# Recognition of SarZ by a helical minibinder

The target is the HTH-type transcriptional regulator SarZ from Spirochaetota: MTFQLSLSNLLTKAAREVTRRYQREVAPYGITASQAGLIFFLEKTGPTCQVRLAQILHLDKTNVNAMVRKLEQAGFLVQERDEDDARRSRIALTPKGKKLSVKLGDVDRRVGDEFNALAGSAENETIIREYLEKIVFPSSDQGEE

The starting design is a 90-residue minibinder: SEEEDAQKEAIRDEYTAKKAALINAHVEIQGTIMRKDADAYHEFRRIGAEPGPAMRVIDTYDVQLDEADAVFNRLMDQLDAQEGALLAAV

Predicted structure:
């Protein structure tokens, strides 16, 4: 039997490689790849709450809360308190955060293009994307049988 | 005040640079472990290694990466705490 990693093991290693590549690109800004993802996402959505951020970023609430506090301290975010319900605090980019988010969009495009090119063709990329989406966004009804 | 705001931004700039250096060092540590992982994987494929023994070696690199991440996270938390204390003192 010839040694071969399973697809699940390969996915784990690929995720680390992608994260490390983004980390190298965003290091000059003094932020982690996860923090960069949060800033980039906030630019796309505008102000939103921690619950929505956690859901969309596939992170638990504790991790999102910690990242928000660190990024607020660094001057990239503000928390806008809801006068009627403090639990509905909204998170928004500062001007400093907005300027950084533009640069992160360029990083995202460049790094994404490099990894997409490894697929070798648009047809292969489509197949790979469909496979990954089944993993990341599974149907809750698939187990009906 | 404007003076206080300028002091805070100077602190933030200093800690941006410190974090950048730490992140770059961590990226290099990860790269070293990942190269060893890749080298082992390719050798095991080439020689047709037995899956059990080969997987045990490969798994040690995942452990090393987790340990490096834990150290990195602790050091980043320390930088964030230092920055916070200086900002609060302004």
């Amino acid at each position: 039997m010839t040694f071969q990693l399973s697809l699940s093991n390969l996915l784990t290693k690929a995720a680390r490689e992608v994260t490390r590549r983004y980390q190298r690109e965003v290091a000059p800004y003094g932020i982690t790849a996860s923090q960069a993802g949060l800033i980039f996402f906030l630019e796309k959505t505008g102000p939103t709450c921690q619950v929505r951020l956690a859901q969309i970023l596939h992170l638990d609430k504790t991790n999102v809360n910690a990242m928000v506090r660190k990024l607020e301290q660094a001057g990239f975010l503000v928390q806008e308190r809801d006068e009627d319900d403090a639990r509905r605090s909204r998170i928004a980019l500062t001007p400093k955060g907005k300027k950084l988010s533009v640069k992160l969009g360029d990083v995202d495009r460049r790094v994404g293009d490099e990894f997409n090119a490894l697929a070798g063709s648009a047809e292969n990329e489509t197949i790979i994307r469909e496979y990954l989406e089944k993993i990341v966004f599974p149907s809750s009804d698939q187990g009906e049988e | 005040s404007e003076e206080e705001d300028a002091q805070k931004e100077a602190i933030r700039d200093e800690y941006t640079a410190k974090k950048a250096a730490l992140i770059n060092a961590h990226v290099e540590i990860q790269g070293t472990i990942m190269r060893k992982d890749a080298d082992a994987y390719h050798e095991f494929r080439r020689i047709g290694a037995e899956p059990g023994p080969a997987m045990r070696v490969i798994d040690t690199y995942d452990v090393q990466l987790d340990e490096a991440d834990a150290v990195f996270n602790r050091l980043m938390d320390q930088l964030d705490a230092q920055e916070g204390a200086l900002l609060a003192a302004v």

The site runs from the target's N-terminal loop, with F3 and L5, along a helical face bearing the basic residues K13, R16 and R20. It continues past P28 to T32 and takes in K70, Q73, A74 and K96. The binder covers it with two helices. Every structure and binding outcome here is computed, and none comes from measurement.

Each variant is made from, and compared with, the reference: the best design so far, initially the starting one. Below, residues belong to the binder unless marked as the target's.

## 1. A49F+D66E

Loop residue A49 grazes target M1 and F3, while D66 in helix 2 forms a salt bridge with target R16. Prediction places the variant about level with the reference, which is retained.

F49 only brushes target F3, and E66 loses the salt bridge. That bridge may be dispensable because D69 also pairs with target R16.

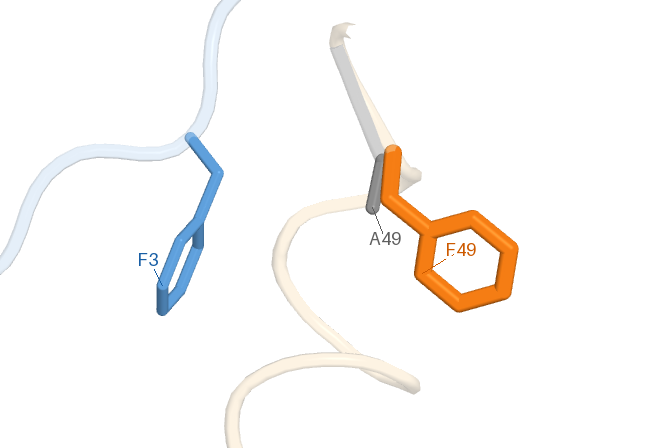
A49F near target F3, with the old side chain gray, the new one orange and target residues blue. The close-ups each come from a single predicted structure, whose polar contacts are dashed; the text goes by what most predictions agree on, which may be fewer bonds.

## 2. T16V+M55Q

T16 in helix 1 rests against target Y29, and M55 in helix 2 against target F3 and L5. The variant's predicted affinity sinks far below the reference.

No reliable bound arrangement emerges. Losing methionine's nonpolar contact could matter, but the two substitutions are not separated here.

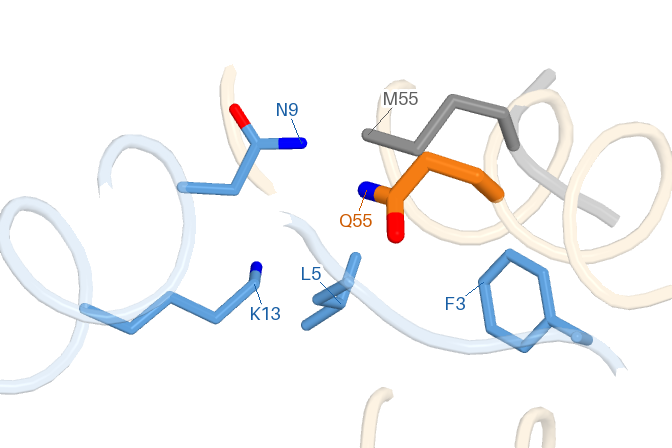
M55Q laid onto the earlier design's pose, with target F3, L5, N9 and K13.

## 3. P51G

P51 in helix 2 lightly touches target M1 and F3. The computed call is that binding is sharply down.

The complex becomes uncertain, which such light contacts hardly explain. Flexible glycine may loosen a helix start that proline holds in shape.

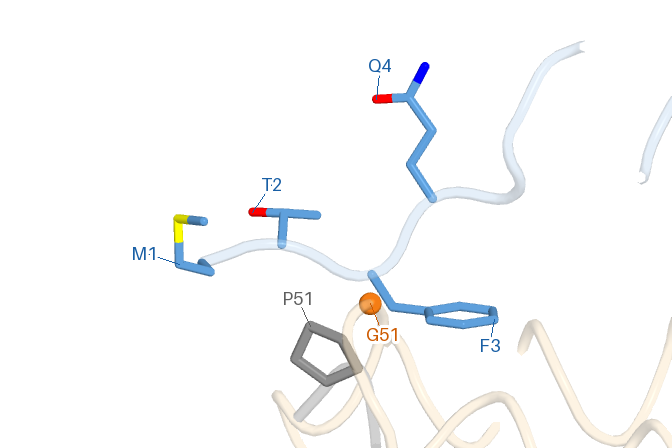
P51G laid onto the earlier design's pose, with target M1, T2, F3 and Q4.

## 4. A20Q+N24D+D80L

In helix 1, A20 meets target P28 and N24 skims target A27. D80 in helix 2 forms a salt bridge with target K70 and a backbone hydrogen bond with target Q73. In this binder, the combination greatly reduces predicted binding.

The variant finds no dependable placement. Leucine cannot pair with lysine, and glutamine may crowd alanine's space; either could contribute.

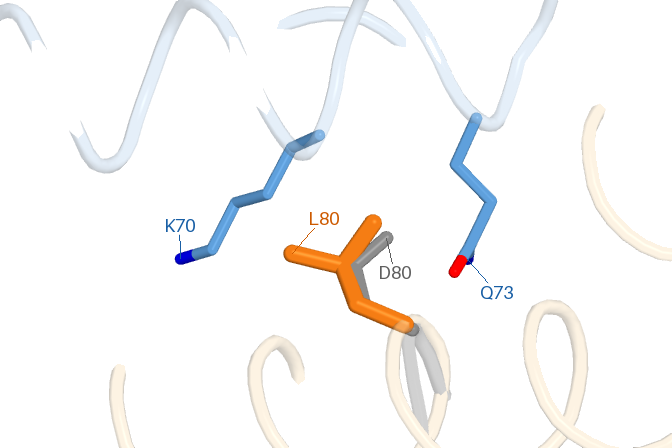
D80L laid onto the earlier design's pose, with target K70 and Q73.

## 5. F44D+I58V+D62S

F44 and I58, from opposite helices, flank target F3, and D62 pairs with target K13. Modelling places the variant far below the reference.

Its position on the target is unresolved. The substitutions strip nonpolar surface from around the target's ring and remove a charge partner, plausibly a cumulative loss.

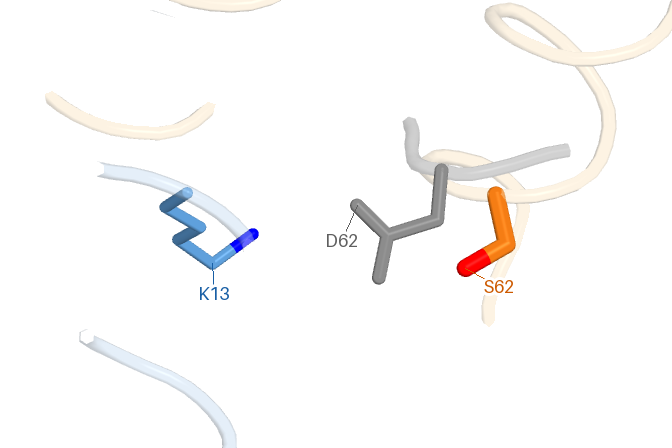
D62S laid onto the earlier design's pose, with target K13.

## 6. D66S+F72G+D77E

Along helix 2, D66 pairs with target R16, F72 leans on target T32, and D77 pairs with target K70. Predicted affinity falls well beneath the reference.

No convincing complex forms. Glycine removes a large side chain and tends to destabilize helices, making F72G a suspect, though it is not tested alone.

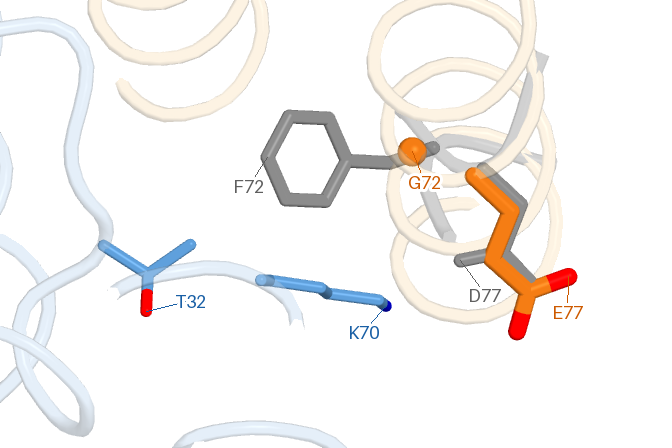
F72G and D77E laid onto the earlier design's pose, with target T32 and K70.

## 7. M34K

M34 in helix 1 lies across target R16, E17 and R20. The prediction for M34K is a steep drop in binding.

K34 gains a salt bridge with target E17, and E83 a hydrogen bond with target Q73, but position 34 loses contact with both arginines. Neutral methionine probably suits their hydrocarbon stems, whereas lysine brings a repelling charge. A new salt bridge need not mean a better interface.

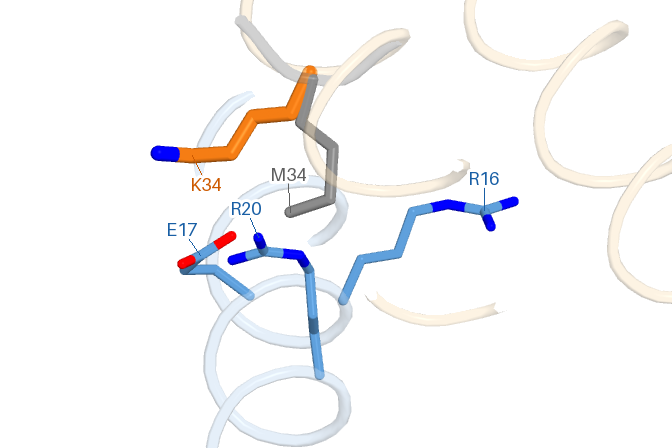
M34K with target R16, E17 and R20.

## 8. V27S

V27 in helix 1 nestles among target R20, Q23 and R24, with a backbone hydrogen bond to that R20. Here the substitution is expected to weaken binding greatly.

The bound geometry is no longer well defined. Small, polar serine probably cannot fill the space between these long side chains.

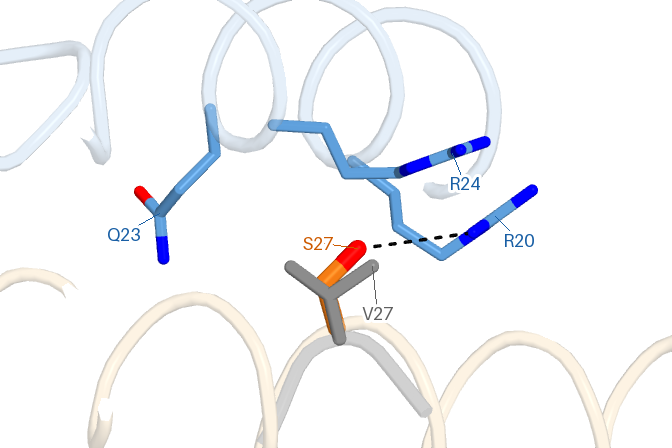
V27S with target R20, Q23 and R24.

## 9. D69V+E83Y

In helix 2, D69 forms a salt bridge with target R16, and E83 just reaches target Q73 and A74. The calculation ranks the variant far below the reference.

It has no trustworthy docking position. Loss of the acid facing the arginine is a plausible cause, although tyrosine's effect is unknown.

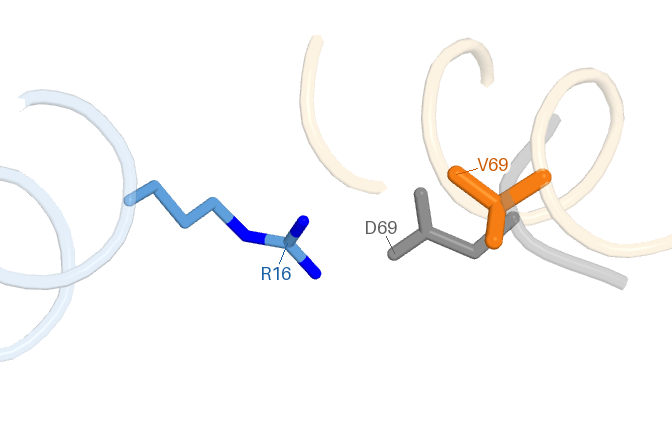
D69V laid onto the earlier design's pose, with target R16.

## 10. D37N+A54E+D66F

D37 in helix 1 pairs with target K13, A54 in helix 2 contacts target F3, and D66 pairs with target R16. The variant's modelled affinity drops far under the reference.

N37 only grazes the lysine, E54 and F66 make no lasting contact, and M55 loses target L5. Removing salt bridges while placing a charge near the aromatic ring probably hurts both regions.

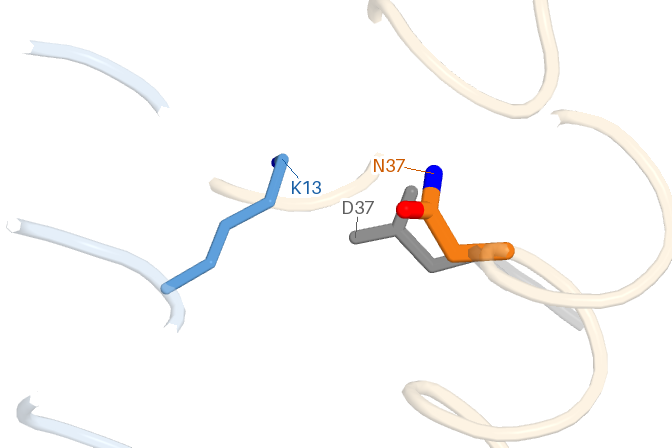
D37N with target K13.

## 11. Y41L+F44Y+D69W

Y41 in helix 1 covers target F3 and L5, F44 adjoins the same F3, and D69 pairs with target R16. The computed verdict is much weaker binding.

The model cannot settle on a complex. Reshaping the aromatic cluster and replacing an acid with bulky tryptophan are both possible causes.

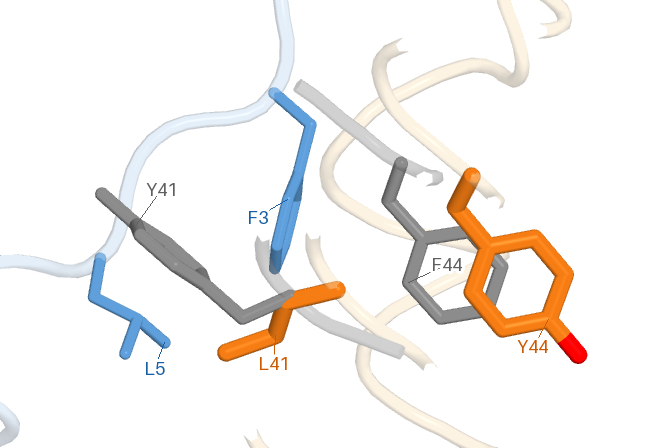
Y41L and F44Y laid onto the earlier design's pose, with target F3 and L5.

## 12. V27I+A49E+M55V

V27 sits among target R20, Q23 and R24, A49 grazes target M1 and F3, and M55 contacts target F3 and L5. Together, the substitutions greatly reduce predicted binding.

The binding mode is left in doubt. Isoleucine may overfill position 27, or valine may be too short at 55; the variant cannot distinguish these explanations.

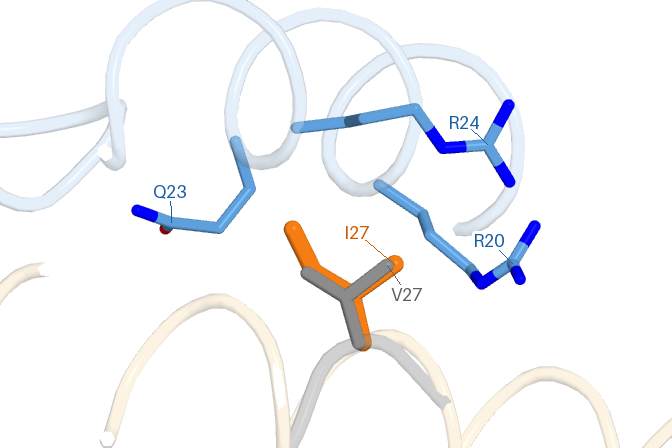
V27I laid onto the earlier design's pose, with target R20, Q23 and R24.

## 13. D37G+Y41K+D69I

D37 and D69 pair with target K13 and R16 respectively, and Y41 covers target F3 and L5. Prediction puts the variant far behind the reference.

No credible placement is found. Removing acids and adding lysine probably suits this basic face poorly, and an aromatic contact is sacrificed too.

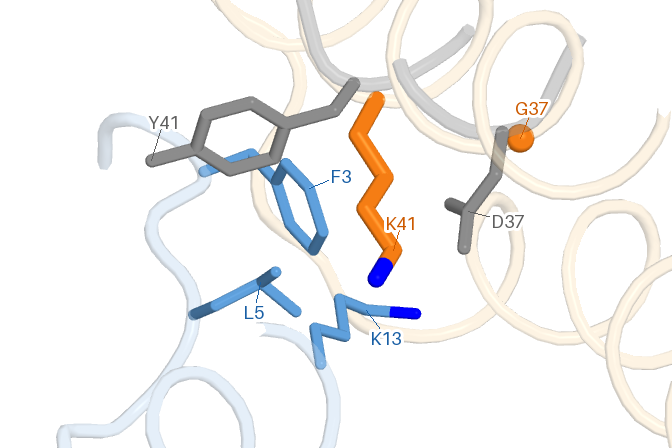
Y41K and D37G laid onto the earlier design's pose, with target F3, L5 and K13.

## 14. D5A+T16V+D37E

D5 in helix 1 has no persistent target contact, T16 rests against target Y29, and D37 pairs with target K13. Predicted affinity rises above the reference, and all three substitutions are carried forward.

A5 stays clear of the target and V16 keeps the tyrosine contact. E37 retains the salt bridge and also lies along the lysine, while M34 loses target E17. Glutamate's reach, valine's nonpolar surface and alanine's helix preference could each help.

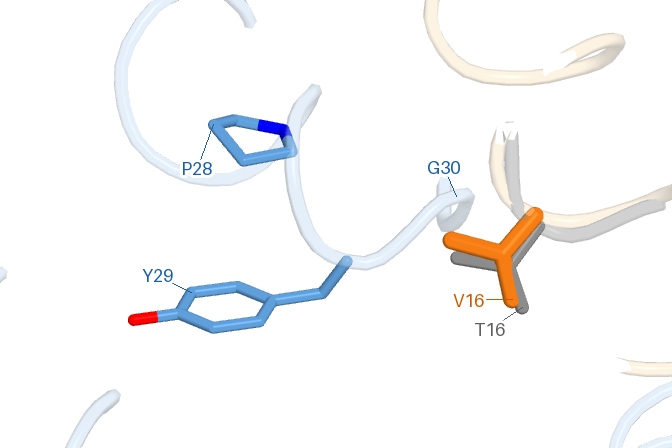
T16V with target P28, Y29 and G30.

## 15. M55Q

M55 contacts target F3 and L5. The computed call is that binding is up, and this variant becomes the reference.

Q55 trades those contacts for a hydrogen bond with target N9, which probably favors an amide at the edge of the nonpolar patch. Yet T16V+M55Q fared very poorly in variant 2. The difference is the presence of D5A and D37E, so the benefit appears to depend on context, in a way the contacts do not explain.

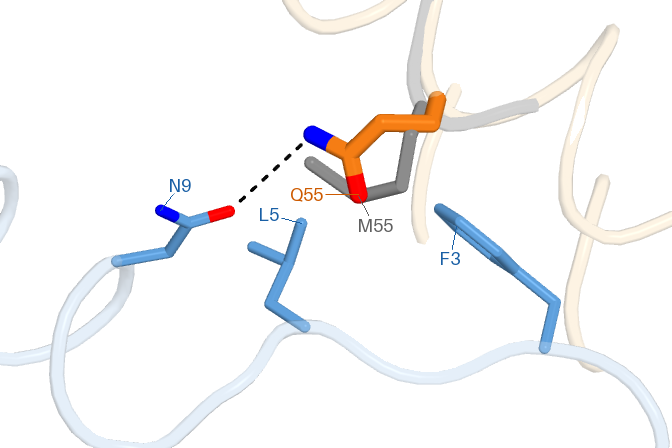
M55Q with target F3, L5 and N9.

## 16. K19Q+E83F

K19 in helix 1 lies against target G30, and E83 skims target Q73 and A74. In this binder, the pair reduces predicted binding and is dropped.

Q19 keeps its contact, and F83 only brushes target Q73. R12 and Y15 gain contacts with that glutamine and D13 pairs with target K96, but V16 loses target Y29. The rearrangement may cost more than it returns.

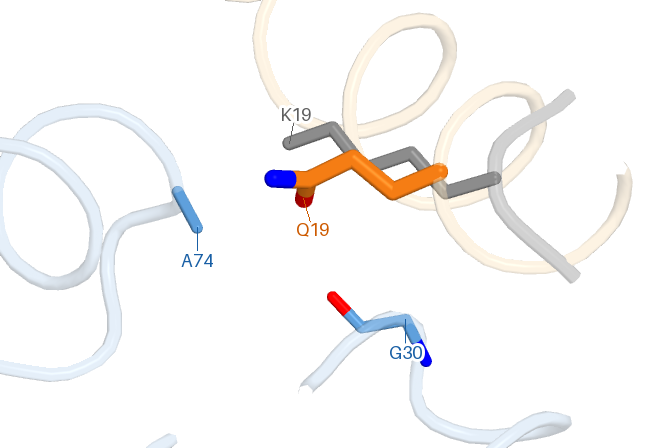
K19Q with target G30 and A74.

## 17. V27A

V27 contacts target R20, Q23 and R24. Modelling places V27A below the reference, which stands.

A27 keeps only target R24 and loses the backbone hydrogen bond. Elsewhere, P51 meets target M1, and R12 approaches the like charge of target K96. As with serine, the smaller side chain probably underfills this space.

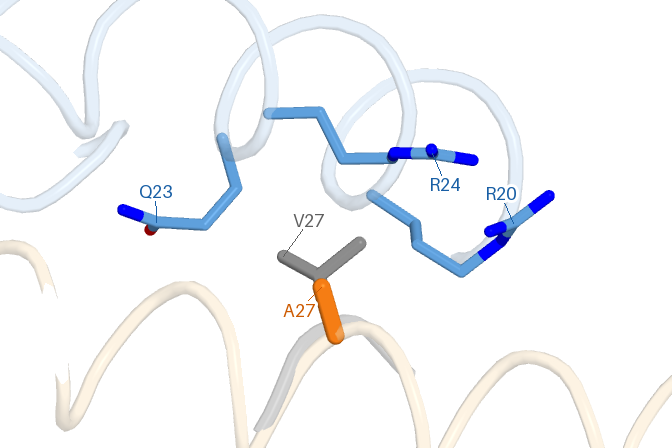
V27A with target R20, Q23 and R24.

## 18. N24R

N24 skims target A27. Predicted affinity stays about level with the reference, so the substitution is not kept.

R24 touches the alanine just as lightly, suggesting a peripheral position with room for a long side chain.

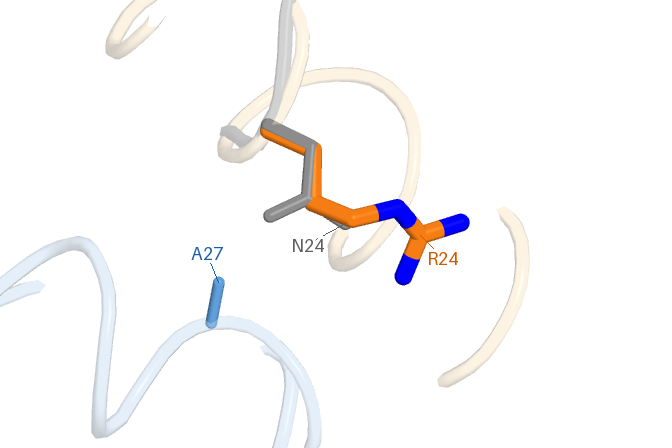
N24R with target A27.

## 19. N24R+P53K

N24 skims target A27, while P53 in helix 2 makes no lasting target contact. The prediction is that binding is up, and both substitutions are kept.

R24 still only grazes the alanine, and K53 stays off the target. Since N24R alone was neutral, P53K appears responsible, alone or through the pairing. The contacts do not show why; replacing proline may steady the helix.

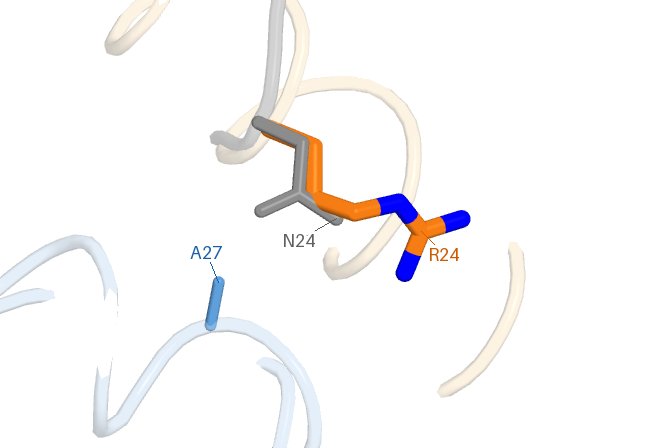
N24R with target A27.

## What SarZ asks of a binder

The best design carries D5A+T16V+N24R+D37E+P53K+M55Q: SEEEAAQKEAIRDEYVAKKAALIRAHVEIQGTIMRKEADAYHEFRRIGAEPGKAQRVIDTYDVQLDEADAVFNRLMDQLDAQEGALLAAV

Its interface is confidently modelled, and its predicted binding is far better than the starting design's.

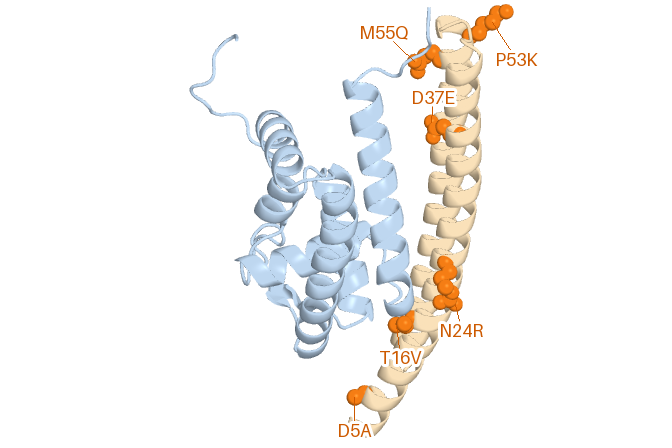
The final complex, with the target pale blue, the binder pale orange and side chains that differ from the start as orange spheres.

The predictions favor a largely nonpolar enclosure for target F3, built from Y41, F44, P51, A54 and I58. At its rim, R45 hydrogen-bonds to that phenylalanine's backbone. Q55 touches the phenylalanine and hydrogen-bonds to target N9, though glutamine here is favored only alongside the substitutions of variant 14.

They also favor acids opposite the target's positive charges: E37 and D62 for target K13, D66 and D69 for target R16, D77 and D80 for target K70, and E9 for target K96. Most of this evidence comes from combined substitutions, and the bridge from position 66 appears dispensable.

Between the charges, the models prefer well-fitted nonpolar side chains. V27 and M34, against the target's arginine stems, have the most direct support, while V16, A20, I23 and F72 cover the stretch around target P28 to T32. The changes to avoid, by these predictions, are a smaller residue at 27, lysine at 34, glycine at 51, and combinations that strip away acids or disturb the enclosure of target F3.